User: The target is bacterial anaerobic class I fumarate hydratase, possibly one domain of it: MDKHIQAPITKEVSESLRAGDYIYITGTIYTARDAAHKRMDETLARGETLPINIEGQAIYYMGPSPAREGRPIGSAGPTTSSRMDKYAPKLLDMGLAAMIGKGKRSKEVMDAIIRNKSVYLAAVGGAGALLSKCIKSSEVVAYEDLGTEAIRKLEVVDFPVIVVADCVGNNLYETAIKEYQKI

The starting design is a 66-residue minibinder: ESREERILFLMMIFIIMLRDLADAAAERGDITEEEADELEDALFEIFKKVRALYKKAEEENEAANQ

Predicted complex (target, then binder):
């Protein structure tokens, strides 16, 4: 069933989402991947505040790609989420509402999703065509020296995702394997 | 949900997993970023067709349960 949600995302909304929900996000989301997550972790280890307010936000693990002519950014596709697994629980405990990426997550991340009433989402829209149309603006807001891995603030309209992992413990990747075995 | 809905939903999830593999191959250098983008665009076209069939099956199942 298709749902439309606003970002930033409230706990009531994230807690209501279930694995398999196809949703469209409108509002502000942030990008960060490997280097940005490492720097955030280092910043927190020094007792300093993050360069963005994490509460209620969605972080999109957007992968690097060459820019294409006529696009505000290059490829808008996600990178492998498991690379952020060692950083994600702390951010979730700080109030991060959603992660948008691809691939499996660790048990530690799944446990953090459950205890924080958050959600893990897979972006659905091809390598760049649909997702690029949904991204209306992009602004570097932190870690500019990281280039393609800088933290960006995106304004999105109807950004399409599917809920992969919900706060009650459902995980589509596990479900898909089990269902296939029954065929 | 019907058997048709379950199979079509499963197809959508496997298409997402194929995208994950294409990205992994590009990251390793086994294919180029352009080749991965081409594969993912094709996968998305298939995804759209499967999703349309899924939504149709979902609507028909809900109508039957009225």
């Amino acid at each position: 069933m298709d749902k439309h949600i606003q970002a930033p995302i409230t706990k009531e909304v994230s807690e209501s989402l279930r694995a398999g929900d196809y949703i469209y996000i409108t509002g502000t989301i942030y990008t960060a991947r490997d280097a940005a997550h490492k720097r955030m972790d280092e910043t927190l280890a020094r007792g300093e505040t993050l360069p963005i307010n994490i509460e209620g936000q969605a972080i999109y693990y957007m992968g690097p790609s060459p820019a294409r002519e006529g696009r505000p950014i290059g490829s808008a596709g996600p990178t492998t989420s498991s690379r952020m697994d060692k950083y994600a629980p702390k951010l979730l405990d700080m109030g991060l509402a959603a992660m948008i990426g691809k691939g499996k997550r660790s048990k530690e991340v799944m446990d953090a999703i459950i205890r924080n009433k958050s959600v893990y989402l897979a972006a659905v829209g091809g390598a760049g065509a649909l997702l690029s149309k949904c991204i209306k603006s992009s602004e570097v807001v932190a870690y500019e020296d990281l280039g393609t891995e800088a933290i960006r603030k995106l304004e999105v309209v109807d950004f399409p995702v599917i809920v992969v992992a919900d706060c009650v413990g459902n995980n589509l990747y596990e479900t898909a394997i089990k269902e296939y075995q029954k065929i | 949900e019907s058997r048709e809905e379950r199979i079509l939903f499963l197809m959508m999830i496997f298409i997402i997993m194929l995208r994950d593999l294409a990205d992994a191959a590009a990251e390793r250098g086994d294919i180029t970023e352009e080749e991965a983008d081409e594969l993912e665009d094709a996968l998305f076209e298939i995804f759209k067709k499967v999703r349309a069939l899924y939504k149709k099956a979902e609507e028909e199942n809900e109508a039957a349960n009225q």

How does it sit on the target?

Reply: Every structure and binding outcome here is a computed prediction, with nothing measured experimentally. The binder's first helix lays F9, L10, I13, F14 and M17 against the target's helical L172, Y173, A176 and Y180. Further along, binder R19, D20 and D23 meet the target loops around A123 and K102. The second helix sets F44 against target G125, G126 and L130, and F47 against target Y22 and V124.

User: Binder R19 hydrogen-bonds to the backbone of target A123. Is R19E harmful or helpful to the complex?

Reply: It is predicted to be helpful, so this design becomes the parent on which further swaps are made. E19 rests against target G125 and hydrogen-bonds to its backbone, while binder F44 gains contact with target A127. Glutamate can accept a bond from a backbone NH, which may suit this glycine-rich loop.

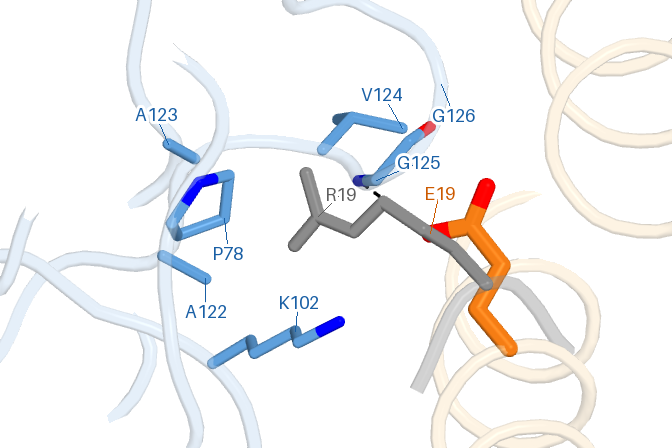
R19E, with the old side chain gray, the new one orange, and target residues including A123, V124 and G125 blue. Each close-up shows one of several predicted models, with close polar atoms joined by dashes; the text follows the consensus of the predictions, so the two can differ.

User: Binder I13 touches target L172 and A176, while I16 only grazes target I162 and Y173. Is weaker binding expected with I13V and I16L?

Reply: No, better binding is predicted, and both swaps carry forward. V13 keeps the same partners, and L16 reaches target V124. Binder E19 also meets V124, and D20 settles against target G103. Leucine's different branching may fit the loop better, though neither swap is tested alone.

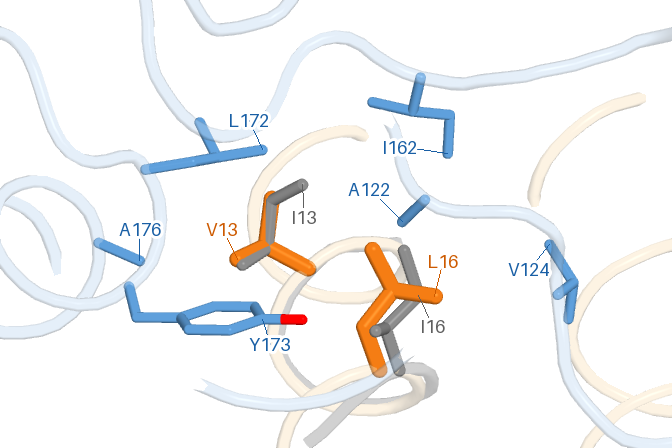
I13V and I16L with target V124, I162, L172, Y173 and A176.

User: Binder R6 forms a salt bridge with target E179, and M17 lies against target Y173 and I177. Suppose R6M and M17F are introduced. What happens to binding?

Reply: It is predicted to weaken greatly, so the parent stays. M6 touches E179 without the charge pairing, and F17 finds no stable partner. The binder shifts, gaining contacts through F9 and M12 but losing others through F14 and L16. The lost bridge, the rigid ring or both could be responsible.

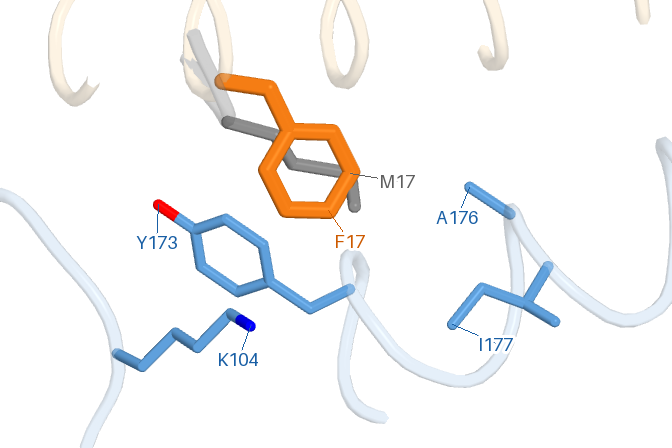
M17F with target K104, Y173, A176 and I177.

User: Binder L10 touches target A176 and E179. Binder R51 pairs with target D2, leans on Y22 and hydrogen-bonds to Y24. With L10W and R51Y, is the design expected to hold on as well as before?

Reply: No, its predicted hold is far weaker, and neither swap is kept. No reliable bound arrangement emerges, so contacts cannot explain the result. Two bulky rings may simply be hard to accommodate.

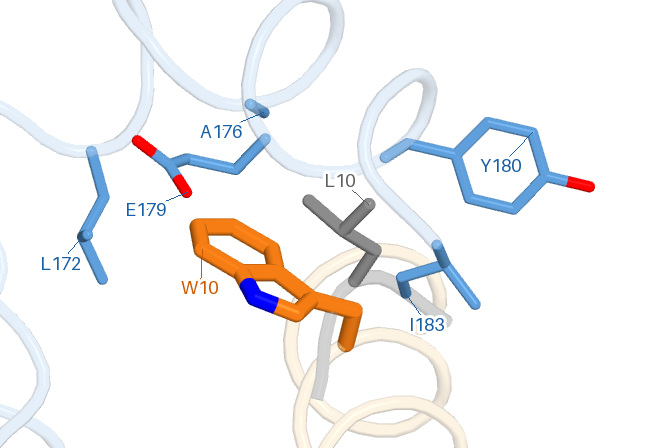
L10W with target L172, A176, E179 and Y180.

User: Another design combines L10F, at that same leucine, with E19I, where the glutamate bonds to target G125. Would leaving it off the panel mean missing a better predicted binder?

Reply: No, predicted binding declines sharply, so it can go. Again the binder cannot be placed with confidence. Isoleucine's side chain cannot hydrogen-bond to the loop, and phenylalanine may fit poorly against the target helix, but their effects are not separated here.

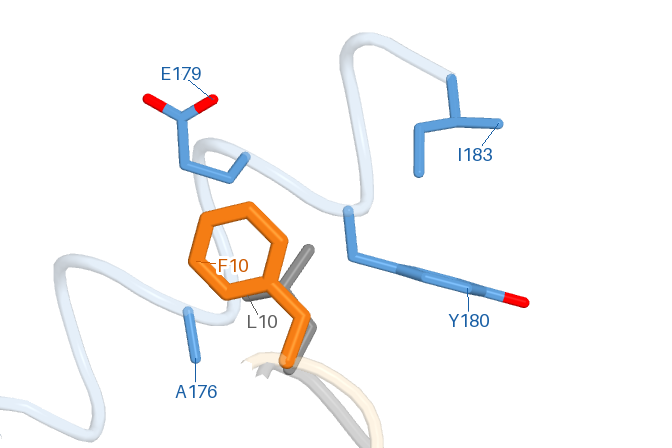
L10F with target A176, E179, Y180 and I183.

User: Binder M17 contacts target Y173 and I177, while D37, on the second helix, just brushes target R68. True or false: M17W with D37Q is predicted to bind less tightly than the parent.

Reply: True, its computed binding is weaker, and the parent stands. W17 keeps both partners and Q37 bonds to the backbone of target G125. Binder I7, F14 and D20 also gain contacts, so the contacts do not explain the decline. Touching more of the target need not mean fitting it better.

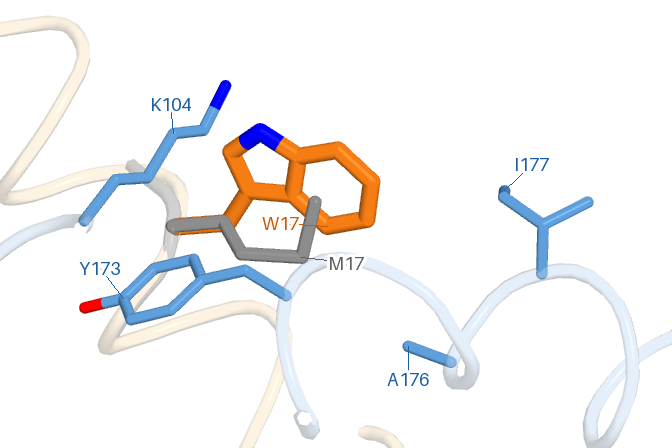
M17W with target K104, Y173, A176 and I177.

User: Binder E19 sits against target V124 and G125, and D23 forms a salt bridge with target K102. Are E19R and D23S together harmful or helpful?

Reply: Helpful in the prediction, making this the new parent. R19 bonds to the backbones of both target A123 and G125, and S23 hydrogen-bonds to K102. Binder D20 and E27 gain bonds to target G103 and T80, although L16 and F44 lose some packing. Since glutamate was preferred at 19 earlier, arginine's value seems to depend on its neighbours. The small serine may help it settle, but this pair cannot show that.

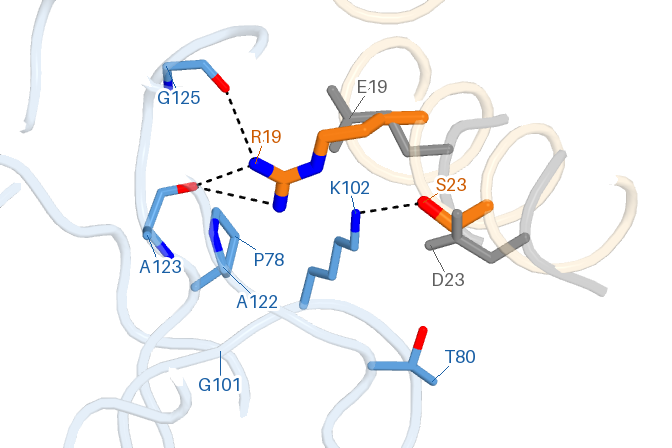
E19R and D23S with target T80, K102, A123 and G125.

User: Binder E27 bonds to target T80 and pairs with R83, while M17 still meets target Y173 and I177. Would weaker binding be expected from M17W with E27W?

Reply: Yes, much weaker binding is predicted, so neither is kept. W17 retains only I177, and W27 lies against R83 with both polar links gone. Binder D41 and F44 lose contacts with target A127 and G126. The added bulk may unseat the second helix, though either swap could be the cause.

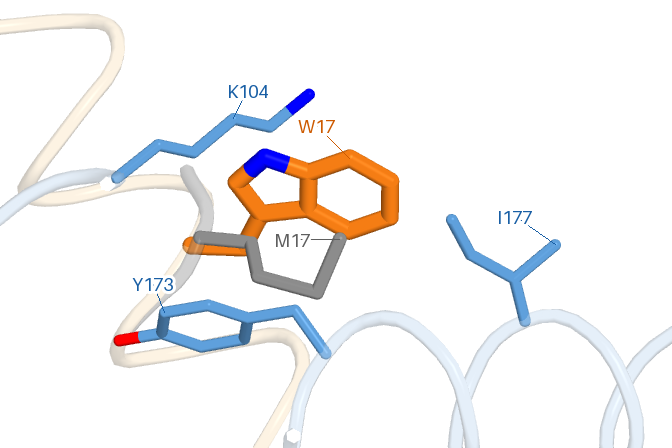
M17W with target K104, Y173 and I177.

User: Binder R19 bonds to the target backbone at A123 and G125. Suppose R19K is introduced. What happens?

Reply: Binding is expected to weaken, so arginine stays. K19 only skims target A123, G125 and G126. The charge is unchanged, which suggests that arginine's reach and its broad hydrogen-bonding head give it the edge over lysine.

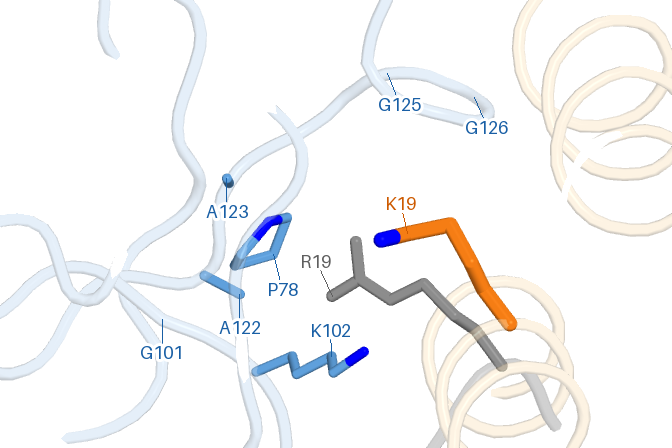
R19K with target A123, G125 and G126.

User: Take that same arginine, plus binder E27 with its links to target T80 and R83. Is a design with R19W and E27D predicted to hold on as well as the parent?

Reply: No, its modelled hold is far weaker, and it is set aside. D27 keeps both links, while W19 lies on target V124 and G126 without the backbone bonds. Losing those bonds is a plausible cause, but the shorter acid may contribute too.

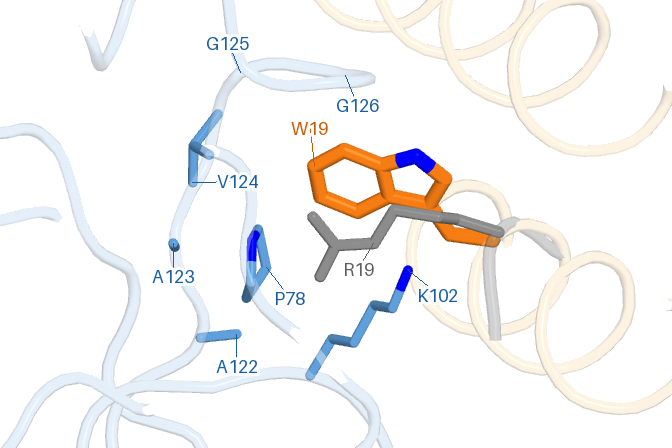
R19W with target A123, V124, G125 and G126.

User: Binder F47 nestles among target Y22, V124 and I162. Would dropping F47Y from the panel mean missing a design expected to bind better?

Reply: No, drop it, as predicted binding falls steeply. Y47 touches the same residues, so the contacts offer no explanation. One possibility is that the added hydroxyl gives up its surrounding water in this greasy patch and finds no partner in return.

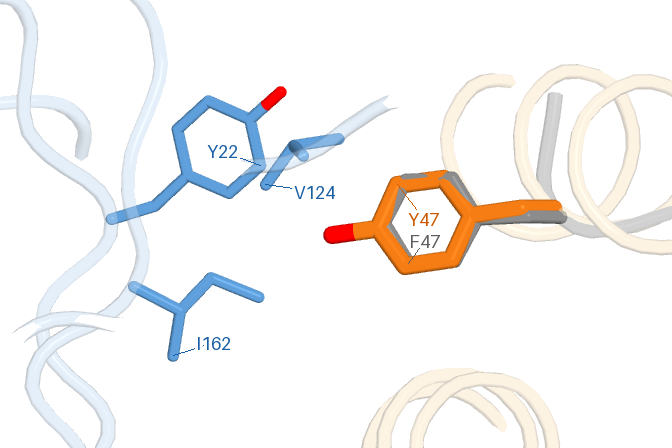
F47Y with target Y22, V124 and I162.

User: Binder L10 now touches target A176, E179 and Y180, and S23 bonds to target K102. True or false: L10V with S23D is expected to bind less tightly than the parent.

Reply: True, by a wide predicted margin, so the parent is unchanged. V10 loses A176, while D23 forms a salt bridge with K102 and binder F14 picks up target I177. Valine may be too short, or aspartate may sit poorly near the binder's acidic D20 and E27. Either way, the new bridge does not rescue the pair.

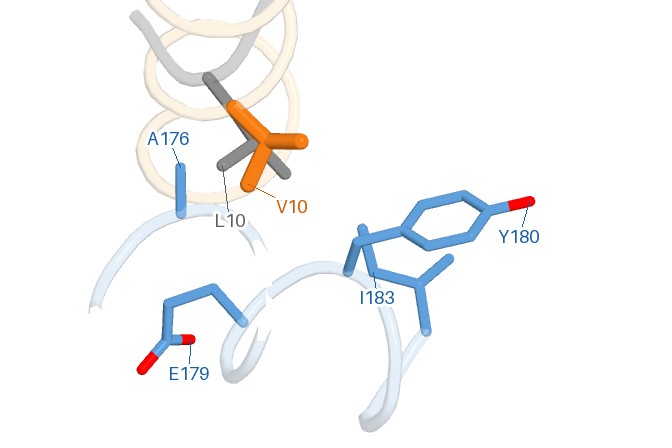
L10V with target A176, E179 and Y180.

User: At that leucine against target A176, E179 and Y180, is L10F alone harmful or helpful?

Reply: It is predicted to be very harmful, and leucine stays. F10 keeps E179 and reaches target I183 but loses A176 and Y180. Binder E58 also loses its bond to the backbone of target M1. This single swap suggests that the site needs leucine's shape as well as a hydrophobic surface, consistent with the paired designs carrying tryptophan or valine.

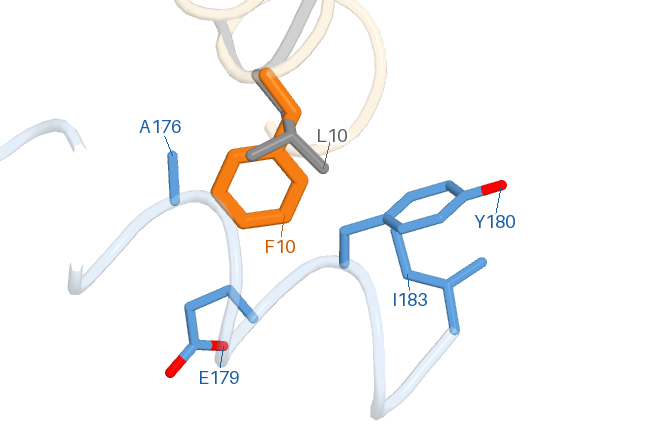
L10F beside target A176, E179, Y180 and I183.

User: Binder R51 pairs with target D2, rests on Y22 and bonds to Y24. Is the R51E design expected to hold on as well as before?

Reply: Yes, its predicted hold is about the same, and the parent keeps arginine. E51 touches and hydrogen-bonds to Y22, which binder M12 now contacts too. However, binder F9 and F47 lose some packing, and E58 comes near the like-charged target D2. The gains and losses may roughly cancel.

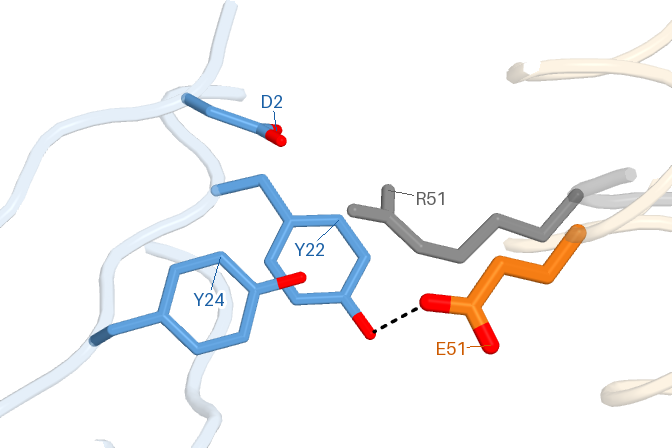
R51E with target D2, Y22 and Y24.

User: Binder S23 touches and hydrogen-bonds to target K102. Would the S23Y design be expected to bind less well than the parent?

Reply: Yes, weaker binding is predicted, so serine remains. Y23 still lies against K102 but loses the bond, although binder E40 gains contact with target G126. The ring probably carries its hydroxyl too far out to replace serine's.

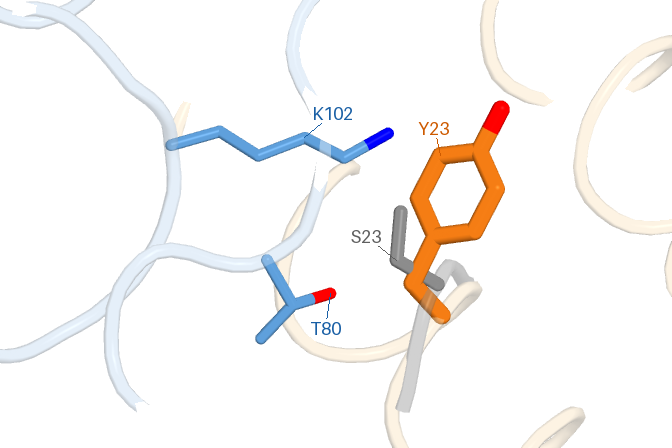
S23Y with target T80 and K102.

User: Binder E27 hydrogen-bonds to target T80 and forms a salt bridge with R83. Suppose E27N is introduced. What happens to binding?

Reply: Little change is predicted, and the parent stays. N27 keeps the T80 bond and gives up the bridge, suggesting that a neutral polar side chain can suffice here.

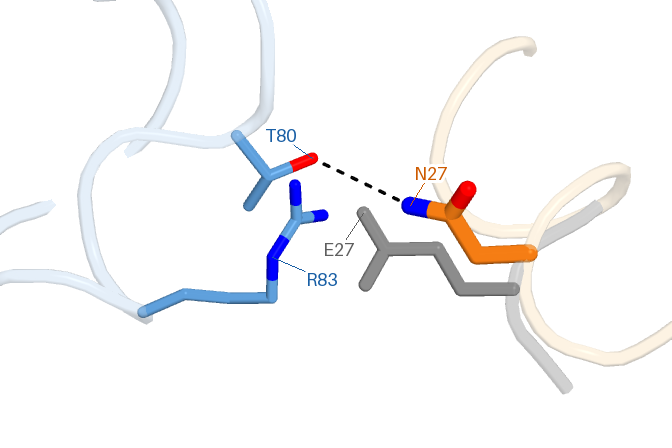
E27N with target T80 and R83.

User: Which design ranks best overall?

Reply: The one carrying I13V, I16L and D23S, with position 19 back at its starting arginine: ESREERILFLMMVFILMLRDLASAAAERGDITEEEADELEDALFEIFKKVRALYKKAEEENEAANQ

It is predicted to bind far better than the start, and its interface is modelled with confidence.

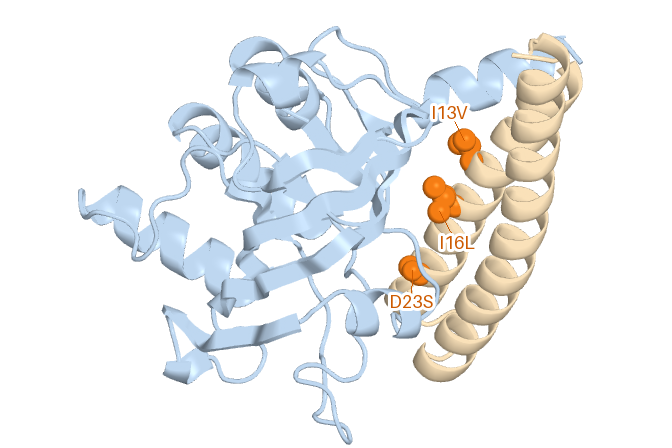
The whole final complex, with the target pale blue, the binder pale orange and the side chains that differ from the start as orange spheres.

User: What does this target want from a binder?

Reply: The predictions favor closely fitted hydrophobic side chains alongside hydrogen bonds to the target's loops. Against the helical stretch from target L172 to Y180, they favor binder L10, supported by F9, V13, F14 and M17. V13 and L16 are favored as a pair. On the second helix, F44 covers the loop around target G125, and position 47 wants phenylalanine against target Y22, V124 and I162.

Among the polar positions, they favor a side chain at 19 that bonds to the target backbone, best of all arginine accompanied by a small serine at 23, with D20 bonding to target G103. The salt bridges from binder 27 and 51 appear replaceable when a hydrogen bond remains.

The single swaps to avoid are L10F and F47Y above all, then R19K and S23Y. The predictions also disfavor valine or tryptophan at 10, aromatic rings at 17 and hydrophobic residues at 19, though that evidence comes only from paired swaps.